User: The target is a DUF1801 domain-containing protein from Nocardioides.

Target sequence: MARKFADVESYLASFPDDVRAVLEAVRRAVLRAVPDAEETIAYDMPTYRLDGTALVHFAGWTTFVSLYPMPVFEGALETELAAYRATRGTGRFPLDRPIPYDLIEQVVRAMAAARS

Starting antibody Fv, numbered sequentially along each chain: VH: EVKLHQSGAELVNPGASVKISCKAPGYSIAKNFMEWVKQRPGHGLEWIGEILPLSGFTNYNEKFKDKATFTADTSSNTAYMQLSSLTSDDSAVYYCAKDGYAYWGQGTTVTVSS VL: DIELTQSPSSMYASLGERVTITCKASQDIINALNWFQQKPGKSPKTLIYHASKLADGVPSRFSGSGSGQDYSLIISSLEFEDMGIYYCLQDFGEAETFGGGTKLELK

Structure prediction before any mutation:
């Protein structure tokens, strides 16, 4: 099968308006955390690379937005993240409640900091 | 340390319903996903679905969408799974799990008489 | 649904032996792969998350590796207490799925 999405814009455009708005806000939160990341599509979803290596992916689903990976942190950040762990390594943010964009930004920033 | 305690074994007739409880004494279930898993001999583990008690968000495996219903009572720190229209294929051990599978209940055996 | 194929379905191994159990996904799951151990008569216990991260309290003889579609659980030196059934679980997709399990028995 050929590539489904050429870029993140085309990926976002494939969603209904209300979900698209949420995904656009998630995209902005990720880019605030890692403004120098290469934004691309991998595994049919938005992907952010630092130094040629994938840092984080997100995807929209029927009832939630997911992050891959969701590393285990310590302290207050982990306490807040616990609410969104489907498994220990994957984050799921239900669409039937406000998405915690500031938390997503903090997570991605912490992931980037741990890379170095 | 979190301990999940599930309700006891059930022996039920075909067509009946059962409601399995999963209790977390001393631990708030409100903000964390609760997972439900089925284990039949010869079929291994099957993911039934999950609930986030704070919002009532549920995500069901399509196979179990018309079989299982999740609810939760955050004031009693108890989650529930109701299984309806029971058949012999529903005879299994059912587990609850929490915090990304860090904690598991002891399992509840449901036996549907033939 | 994303299928996970575990190999072997069962095996015998000796104390001290290096054991490798594999899990193959029907598509790339970007390390969204977890490993569980279930000892006889007990609930499952998490061993590995995100393909290679060791869960708290799990002995260091357990490790996970792999990427894409191909993942492995490795026990570097088998101990008597490692007898049981091992399962992989993917949490990439909307529905989570388990592998079929690998029964590990001591010779």
């Amino acid at each position: 099968m050929a590539r489904k999405f050429a870029d993140v814009e085309s990926y976002l455009a494939s969603f209904p308006d209300d979900v698209r708005a949420v995904l656009e806000a998630v995209r902005r939160a990720v880019l605030r955390a890692v403004p120098d990341a290469e934004e691309t599509i991998a595994y049919d979803m938005p992907t952010y690379r630092l130094d040629g290596t994938a840092l984080v992916h997100f995807a929209g689903w029927t009832t939630f937005v997911s992050l891959y990976p969701m590393p285990v942190f310590e302290g207050a950040l982990e306490t807040e993240l616990a609410a969104y762990r489907a498994t220990r390594g994957t984050g799921r943010f239900p669409l039937d409640r406000p998405i915690p964009y500031d938390l997503i930004e903090q997570v991605v920033r912490a992931m980037a900091a741990a890379r170095s | 340390e979190v301990k999940l305690h599930q309700s006891g074994a059930e022996l039920v007739n075909p067509g009946a319903s059962v409601k399995i409880s999963c209790k977390a004494p001393g631990y708030s279930i409100a903000k964390n996903f609760m997972e439900w898993v089925k284990q039949r001999p010869g079929h291994g583990l099957e993911w039934i679905g999950e609930i986030l008690p704070l919002s009532g968000f549920t995500n069901y495996n399509e196979k179990f969408k018309d079989k299982a219903t999740f609810t939760a009572d955050t004031s009693s720190n108890t989650a529930y799974m109701q299984l309806s229209s029971l058949t012999s294929d529903d005879s299994a051990v059912y587990y609850c799990a929490k915090d990304g599978y860090a904690y598991w209940g002891q399992g509840t055996t449901v036996t549907v008489s033939s | 649904d994303i299928e996970l194929t575990q190999s072997p379905s069962s095996m015998y191994a000796s104390l001290g032996e290096r054991v490798t159990i594999t899990c193959k996904a029907s598509q790339d799951i970007i390390n969204a792969l977890n490993w569980f151990q279930q000892k006889p008569g007990k609930s499952p216990k998490t061993l590995i998350y995100h393909a290679s991260k060791l869960a708290d309290g799990v002995p260091s003889r357990f490790s996970g590796s792999g990427s894409g579609q191909d993942y492995s659980l490795i026990i570097s030196s088998l101990e008597f207490e490692d007898m049981g059934i091992y399962y992989c679980l993917q949490d990439f997709g909307e529905a989570e799925t388990f592998g079929g399990g690998t029964k590990l028995e001591l010779k």

Model: All structures and binding effects here come from computation, not measurement.

User: Should I expect heavy F57Y to boost binding?

Model: Yes, a boost is predicted. In CDR-H2, phenylalanine rests against target T63, F64, P94 and D96. Tyrosine keeps all but F64 and adds a hydrogen bond to T63, so its hydroxyl probably accounts for the gain. This variant becomes the working design.

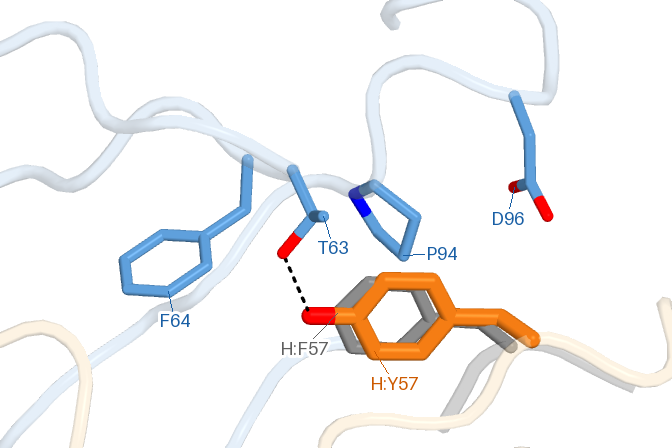
Heavy F57Y near target T63, F64, P94 and D96, with the old side chain gray, the new one orange and target residues blue. The close-ups each come from a single predicted structure, whose polar contacts are dashed; the text follows the consensus of the predictions, so the two can differ.

User: After heavy F33S, does binding go down?

Model: Yes, predicted binding drops, so heavy F33 stays. This CDR-H1 ring lies against target Y84, R85 and R92. Serine offers a hydrogen bond to the R85 backbone instead, while heavy N32 loses its bond to target A82. One polar contact seems a poor trade for a broad ring.

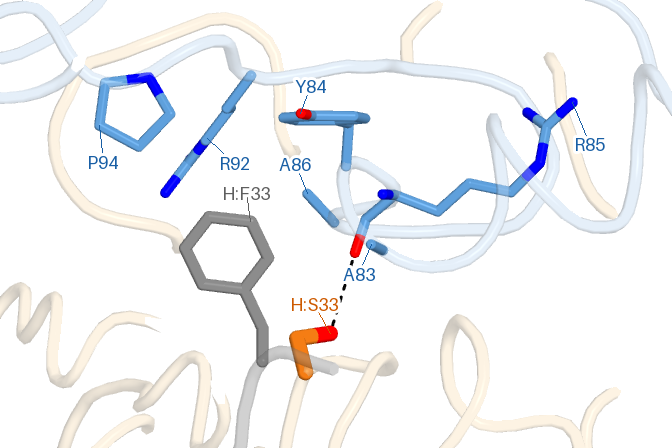
Heavy F33S beside target Y84, R85 and R92.

User: Is the heavy Y101F variant going to bind worse?

Model: No, it is expected to bind about equally. Either ring at this CDR-H3 position sits against target T87, suggesting that the hydroxyl adds little. The working design keeps tyrosine.

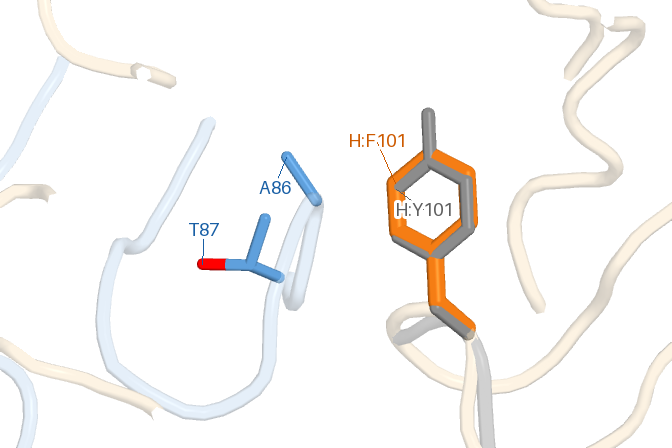
Heavy Y101F with target A86 and T87.

User: Is light N34D an upgrade or a downgrade?

Model: Neither; it is a predicted sideways move and is not kept. The CDR-L1 asparagine leans on target T87, whereas aspartate only grazes it. That contact appears dispensable, and the added charge finds no partner.

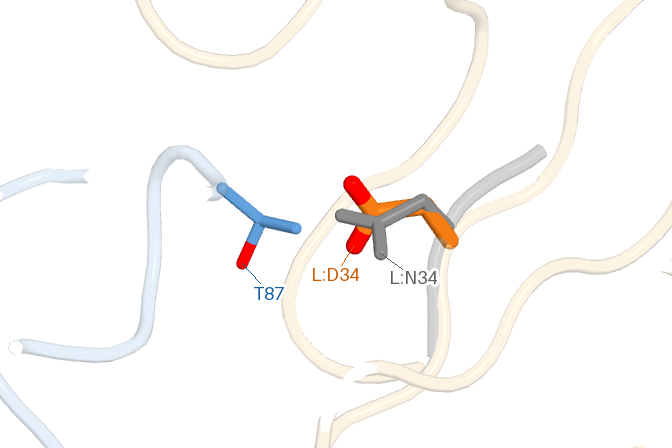
Light N34D next to target T87.

User: Should I expect light A32Q to strengthen binding?

Model: Yes, computed binding improves. Alanine in CDR-L1 hardly reaches target T90, while the longer glutamine settles against target Y68. Light I30 also gains Y68 but leaves target M45 and H57, and light H50 leaves target P69. Better coverage of Y68 may outweigh those losses. The change joins the working design.

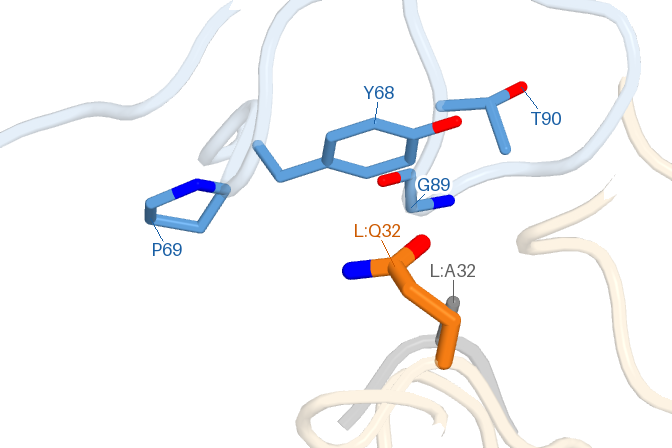
Light A32Q among target Y68, P69, G89 and T90.

User: Does binding fall after light Y49N?

Model: Yes, it is predicted to fall sharply, so tyrosine stays. This framework residue lies against target R88, which asparagine scarcely reaches. An aromatic face suits arginine's long, flat-ended side chain, and new hydrogen bonds from light Q32 and D91 to target T90 apparently cannot replace it.

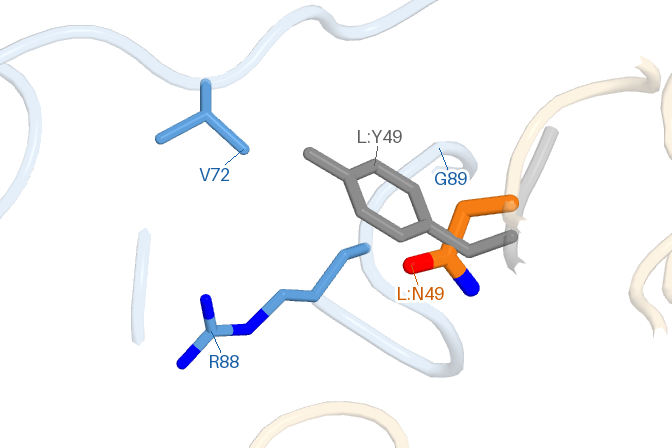
Light Y49N near target V72, R88 and G89.

User: Will the heavy N59K variant bind worse?

Model: Yes, far worse in the prediction, and it is set aside. The CDR-H2 asparagine only brushes target T63, F64 and R92. Lysine makes no lasting contact, and light E94 loses a hydrogen bond to target T63. Repulsion from target R92 is plausible, but the contacts alone don't explain so large a drop.

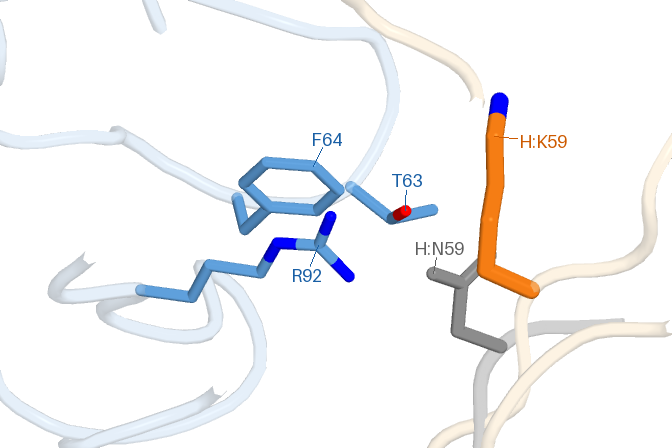
Heavy N59K with target T63, F64 and R92.

User: For binding, is light Y49A an upgrade or a downgrade?

Model: A predicted downgrade, so it is not kept. Alanine still touches target R88, but a methyl group presumably covers much less of it than a ring does. Heavy F33 also loses target A86, and heavy Y57 loses target D96.

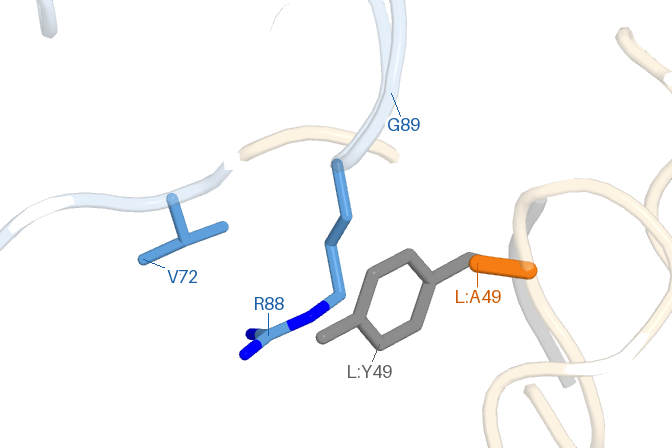
Light Y49A beside target V72, R88 and G89.

User: Should I expect a boost from heavy S55G?

Model: Yes, a boost is expected. Serine in CDR-H2 rests on target R97. Glycine only skims D96 and R97, but the neighboring heavy L54 backbone now hydrogen-bonds to R97. Glycine's flexibility may let the loop make that bond. Although light G93 and E94 lose bonds to target R92 and T63, respectively, the change enters the working design.

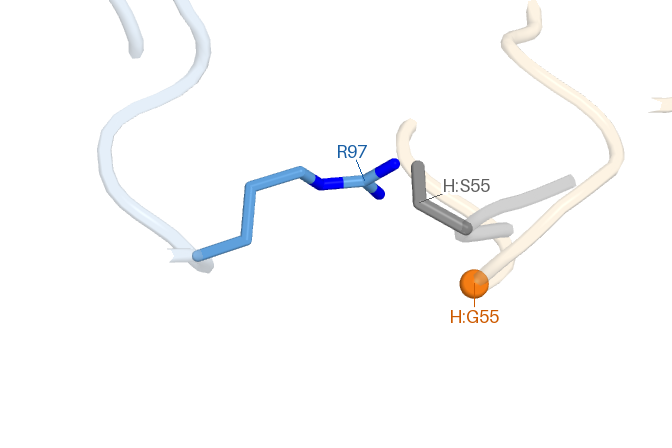
Heavy S55G next to target R97.

User: With light Y49I, does binding go down?

Model: Yes, modelled binding drops steeply, so tyrosine remains. In the current working design it spans target V72 and R88. Isoleucine holds only R88, and light D56 loses its salt bridge to that arginine. Hydrophobic bulk alone seems insufficient.

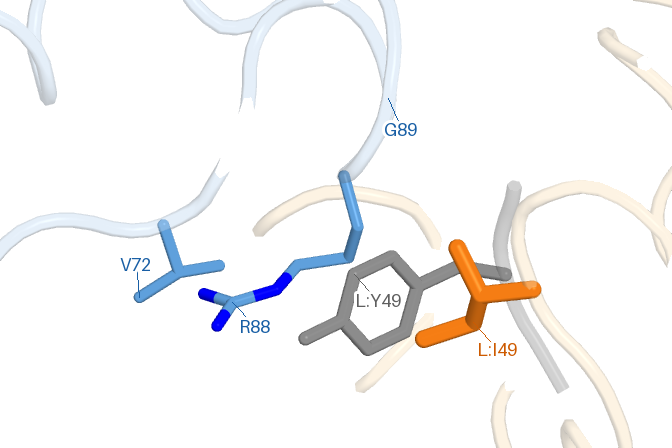
Light Y49I with target V72, R88 and G89.

User: Is the light Y49T variant going to bind worse?

Model: Yes, it is predicted to bind much worse and is dropped. Threonine holds neither target V72 nor R88, and the light D56 salt bridge again disappears. It is probably too short to stand in for the ring.

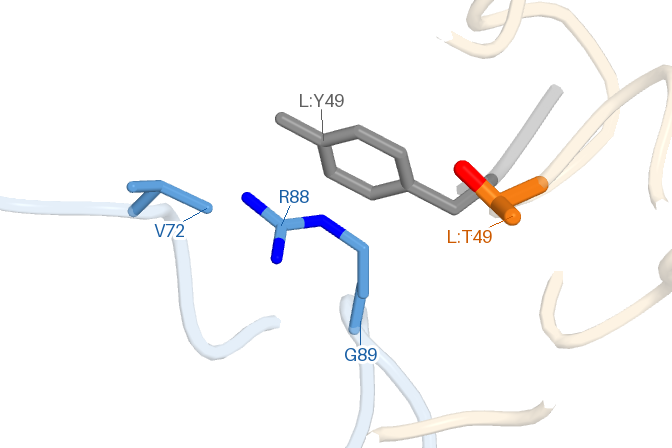
Light Y49T shown with target V72, R88 and G89.

User: Is heavy L54A a step up or down?

Model: Neither; computed binding is about level. This CDR-H2 residue bonds to target R97 through its backbone, which alanine does too, so the side chain seems to matter little. Leucine stays.

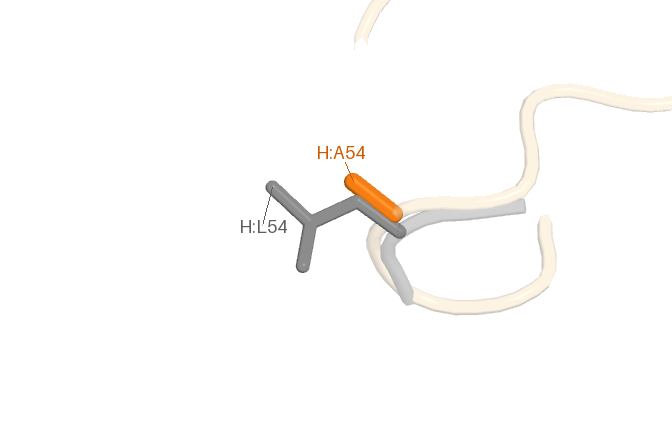
Heavy L54A, with no target residue close enough to draw.

User: Should I expect light D91T to improve binding?

Model: No, expect a decline. Both residues at this CDR-L3 position nestle against target T87 and T90, but aspartate hydrogen-bonds to T87 and threonine to T90. The carboxylate's bond to T87 may be the more valuable one, and the working design retains it.

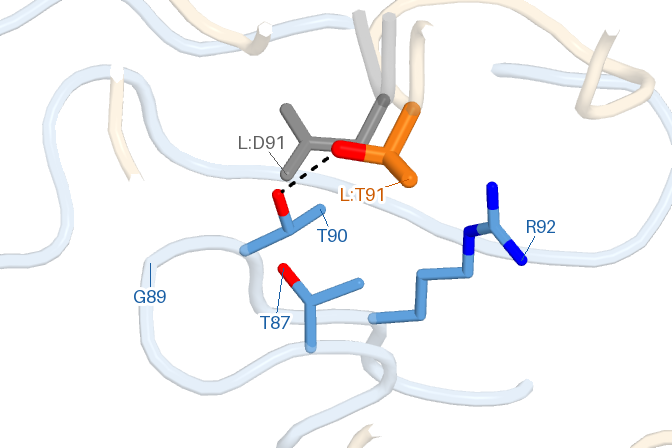
Light D91T among target T87, G89, T90 and R92.

User: After heavy Y57V, does binding weaken?

Model: Yes, predicted binding weakens greatly, so tyrosine is retained. Valine still meets target P94 and D96 but loses both the packing and the hydrogen bond at T63. Together with the phenylalanine result, this suggests that ring and hydroxyl each contribute.

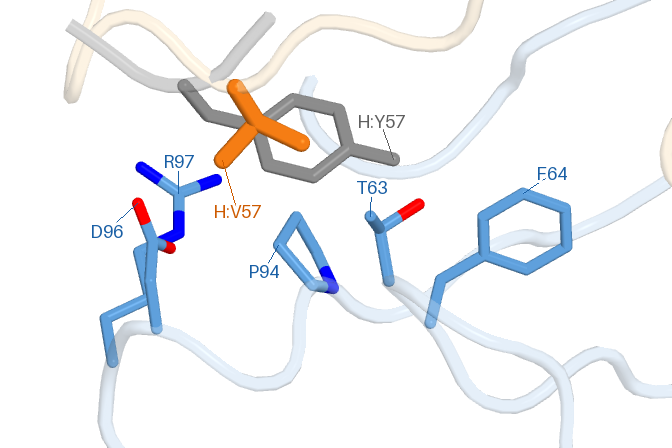
Heavy Y57V near target T63, P94 and D96.

User: Will the heavy Y101E variant bind worse?

Model: Yes, worse by prediction, and it is not adopted. Glutamate only grazes target T87, where the ring rested, and heavy N32 loses its bond to target A82. Since phenylalanine is tolerated, ring packing is probably what this position supplies.

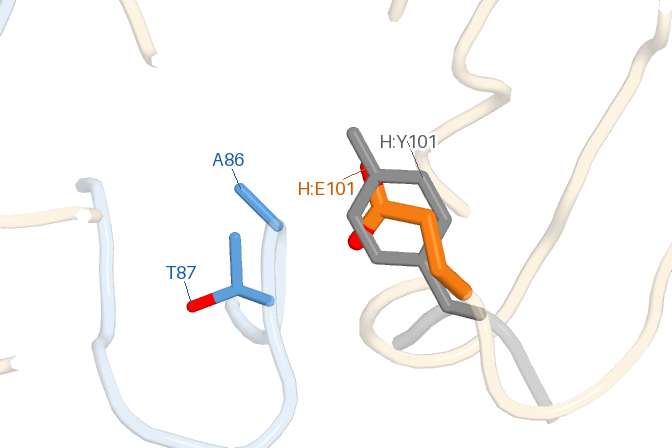
Heavy Y101E beside target A86 and T87.

User: Is light G93Q an upgrade or a downgrade?

Model: Neither; the prediction is a sideways move, so glycine stays. It makes only glancing contact from CDR-L3, whereas glutamine lies against target W61 and restores the backbone bond to target R92. Light E94 gains contacts too, while light E96 loses its packing against R92. The contacts don't explain why no gain follows.

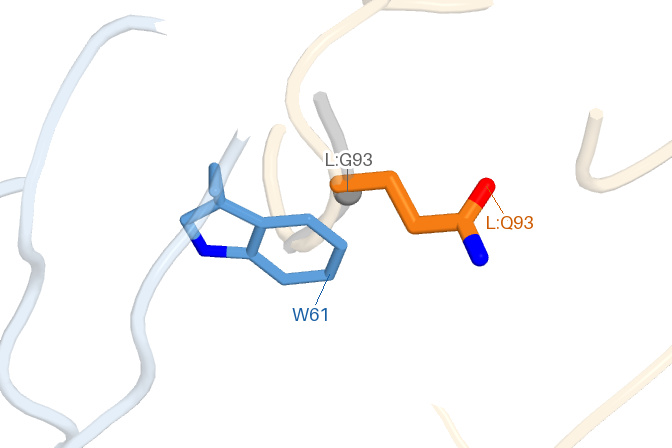
Light G93Q next to target W61.

User: Should I expect light D56G to boost binding?

Model: No, expect essentially the same binding. Glycine removes this CDR-L2 aspartate's salt bridge to target R88 and puts nothing in its place. The bridge may be worth little because water competes for both charges. The working design keeps aspartate.

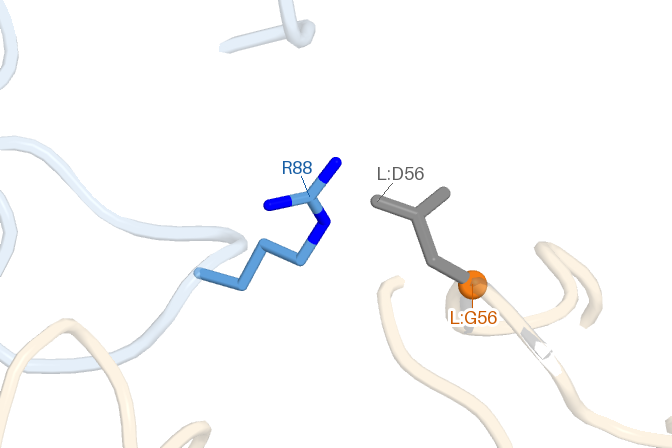
Light D56G with target R88.

User: Does binding go down after heavy L52F?

Model: No, it is predicted to stay about level. The CDR-H2 leucine lightly brushes target A83, P94 and R97, while phenylalanine sits against A83. That small patch seems to offer little, and leucine remains.

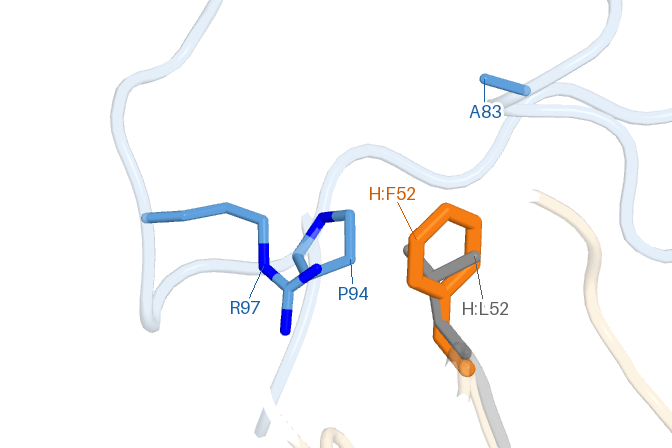
Heavy L52F near target A83, P94 and R97.

User: Which design comes out best?

Model: The one carrying heavy F57Y + light A32Q + heavy S55G. It is predicted to bind far better than the start, with a confidently modelled interface.

Final sequence: VH: EVKLHQSGAELVNPGASVKISCKAPGYSIAKNFMEWVKQRPGHGLEWIGEILPLGGYTNYNEKFKDKATFTADTSSNTAYMQLSSLTSDDSAVYYCAKDGYAYWGQGTTVTVSS VL: DIELTQSPSSMYASLGERVTITCKASQDIINQLNWFQQKPGKSPKTLIYHASKLADGVPSRFSGSGSGQDYSLIISSLEFEDMGIYYCLQDFGEAETFGGGTKLELK

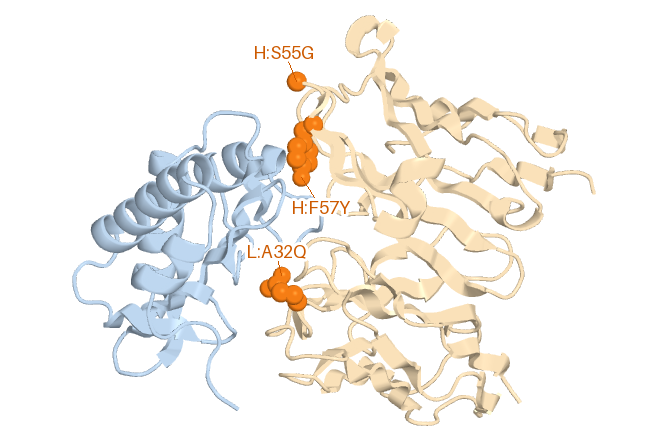
The final complex, with the target pale blue, the binder pale orange and the changed side chains as orange spheres.

User: What does this target want from a binder?

Model: The predictions favor aromatic rings at four positions: heavy Y57 against target T63, P94 and D96, with its hydroxyl bonding to T63; light Y49 across target V72 and R88; heavy F33 along target Y84 to A86; and tyrosine or phenylalanine at heavy 101 against target T87.

They also favor light D91 bonding to target T87, light Q32 reaching target Y68, and glycine at heavy 55, beside the backbone bond to target R97. Heavy E50 and light E96 form salt bridges with target R92, and light F92 lies against target M45 and Y68, though no variant tests these.

Predicted binding tolerates the changes tried at heavy 52 and 54 and light 34, 56 and 93. The predictions argue against lysine at heavy 59, threonine at light 91, and trading any of the four rings for a nonaromatic side chain, above all at light 49 and heavy 57.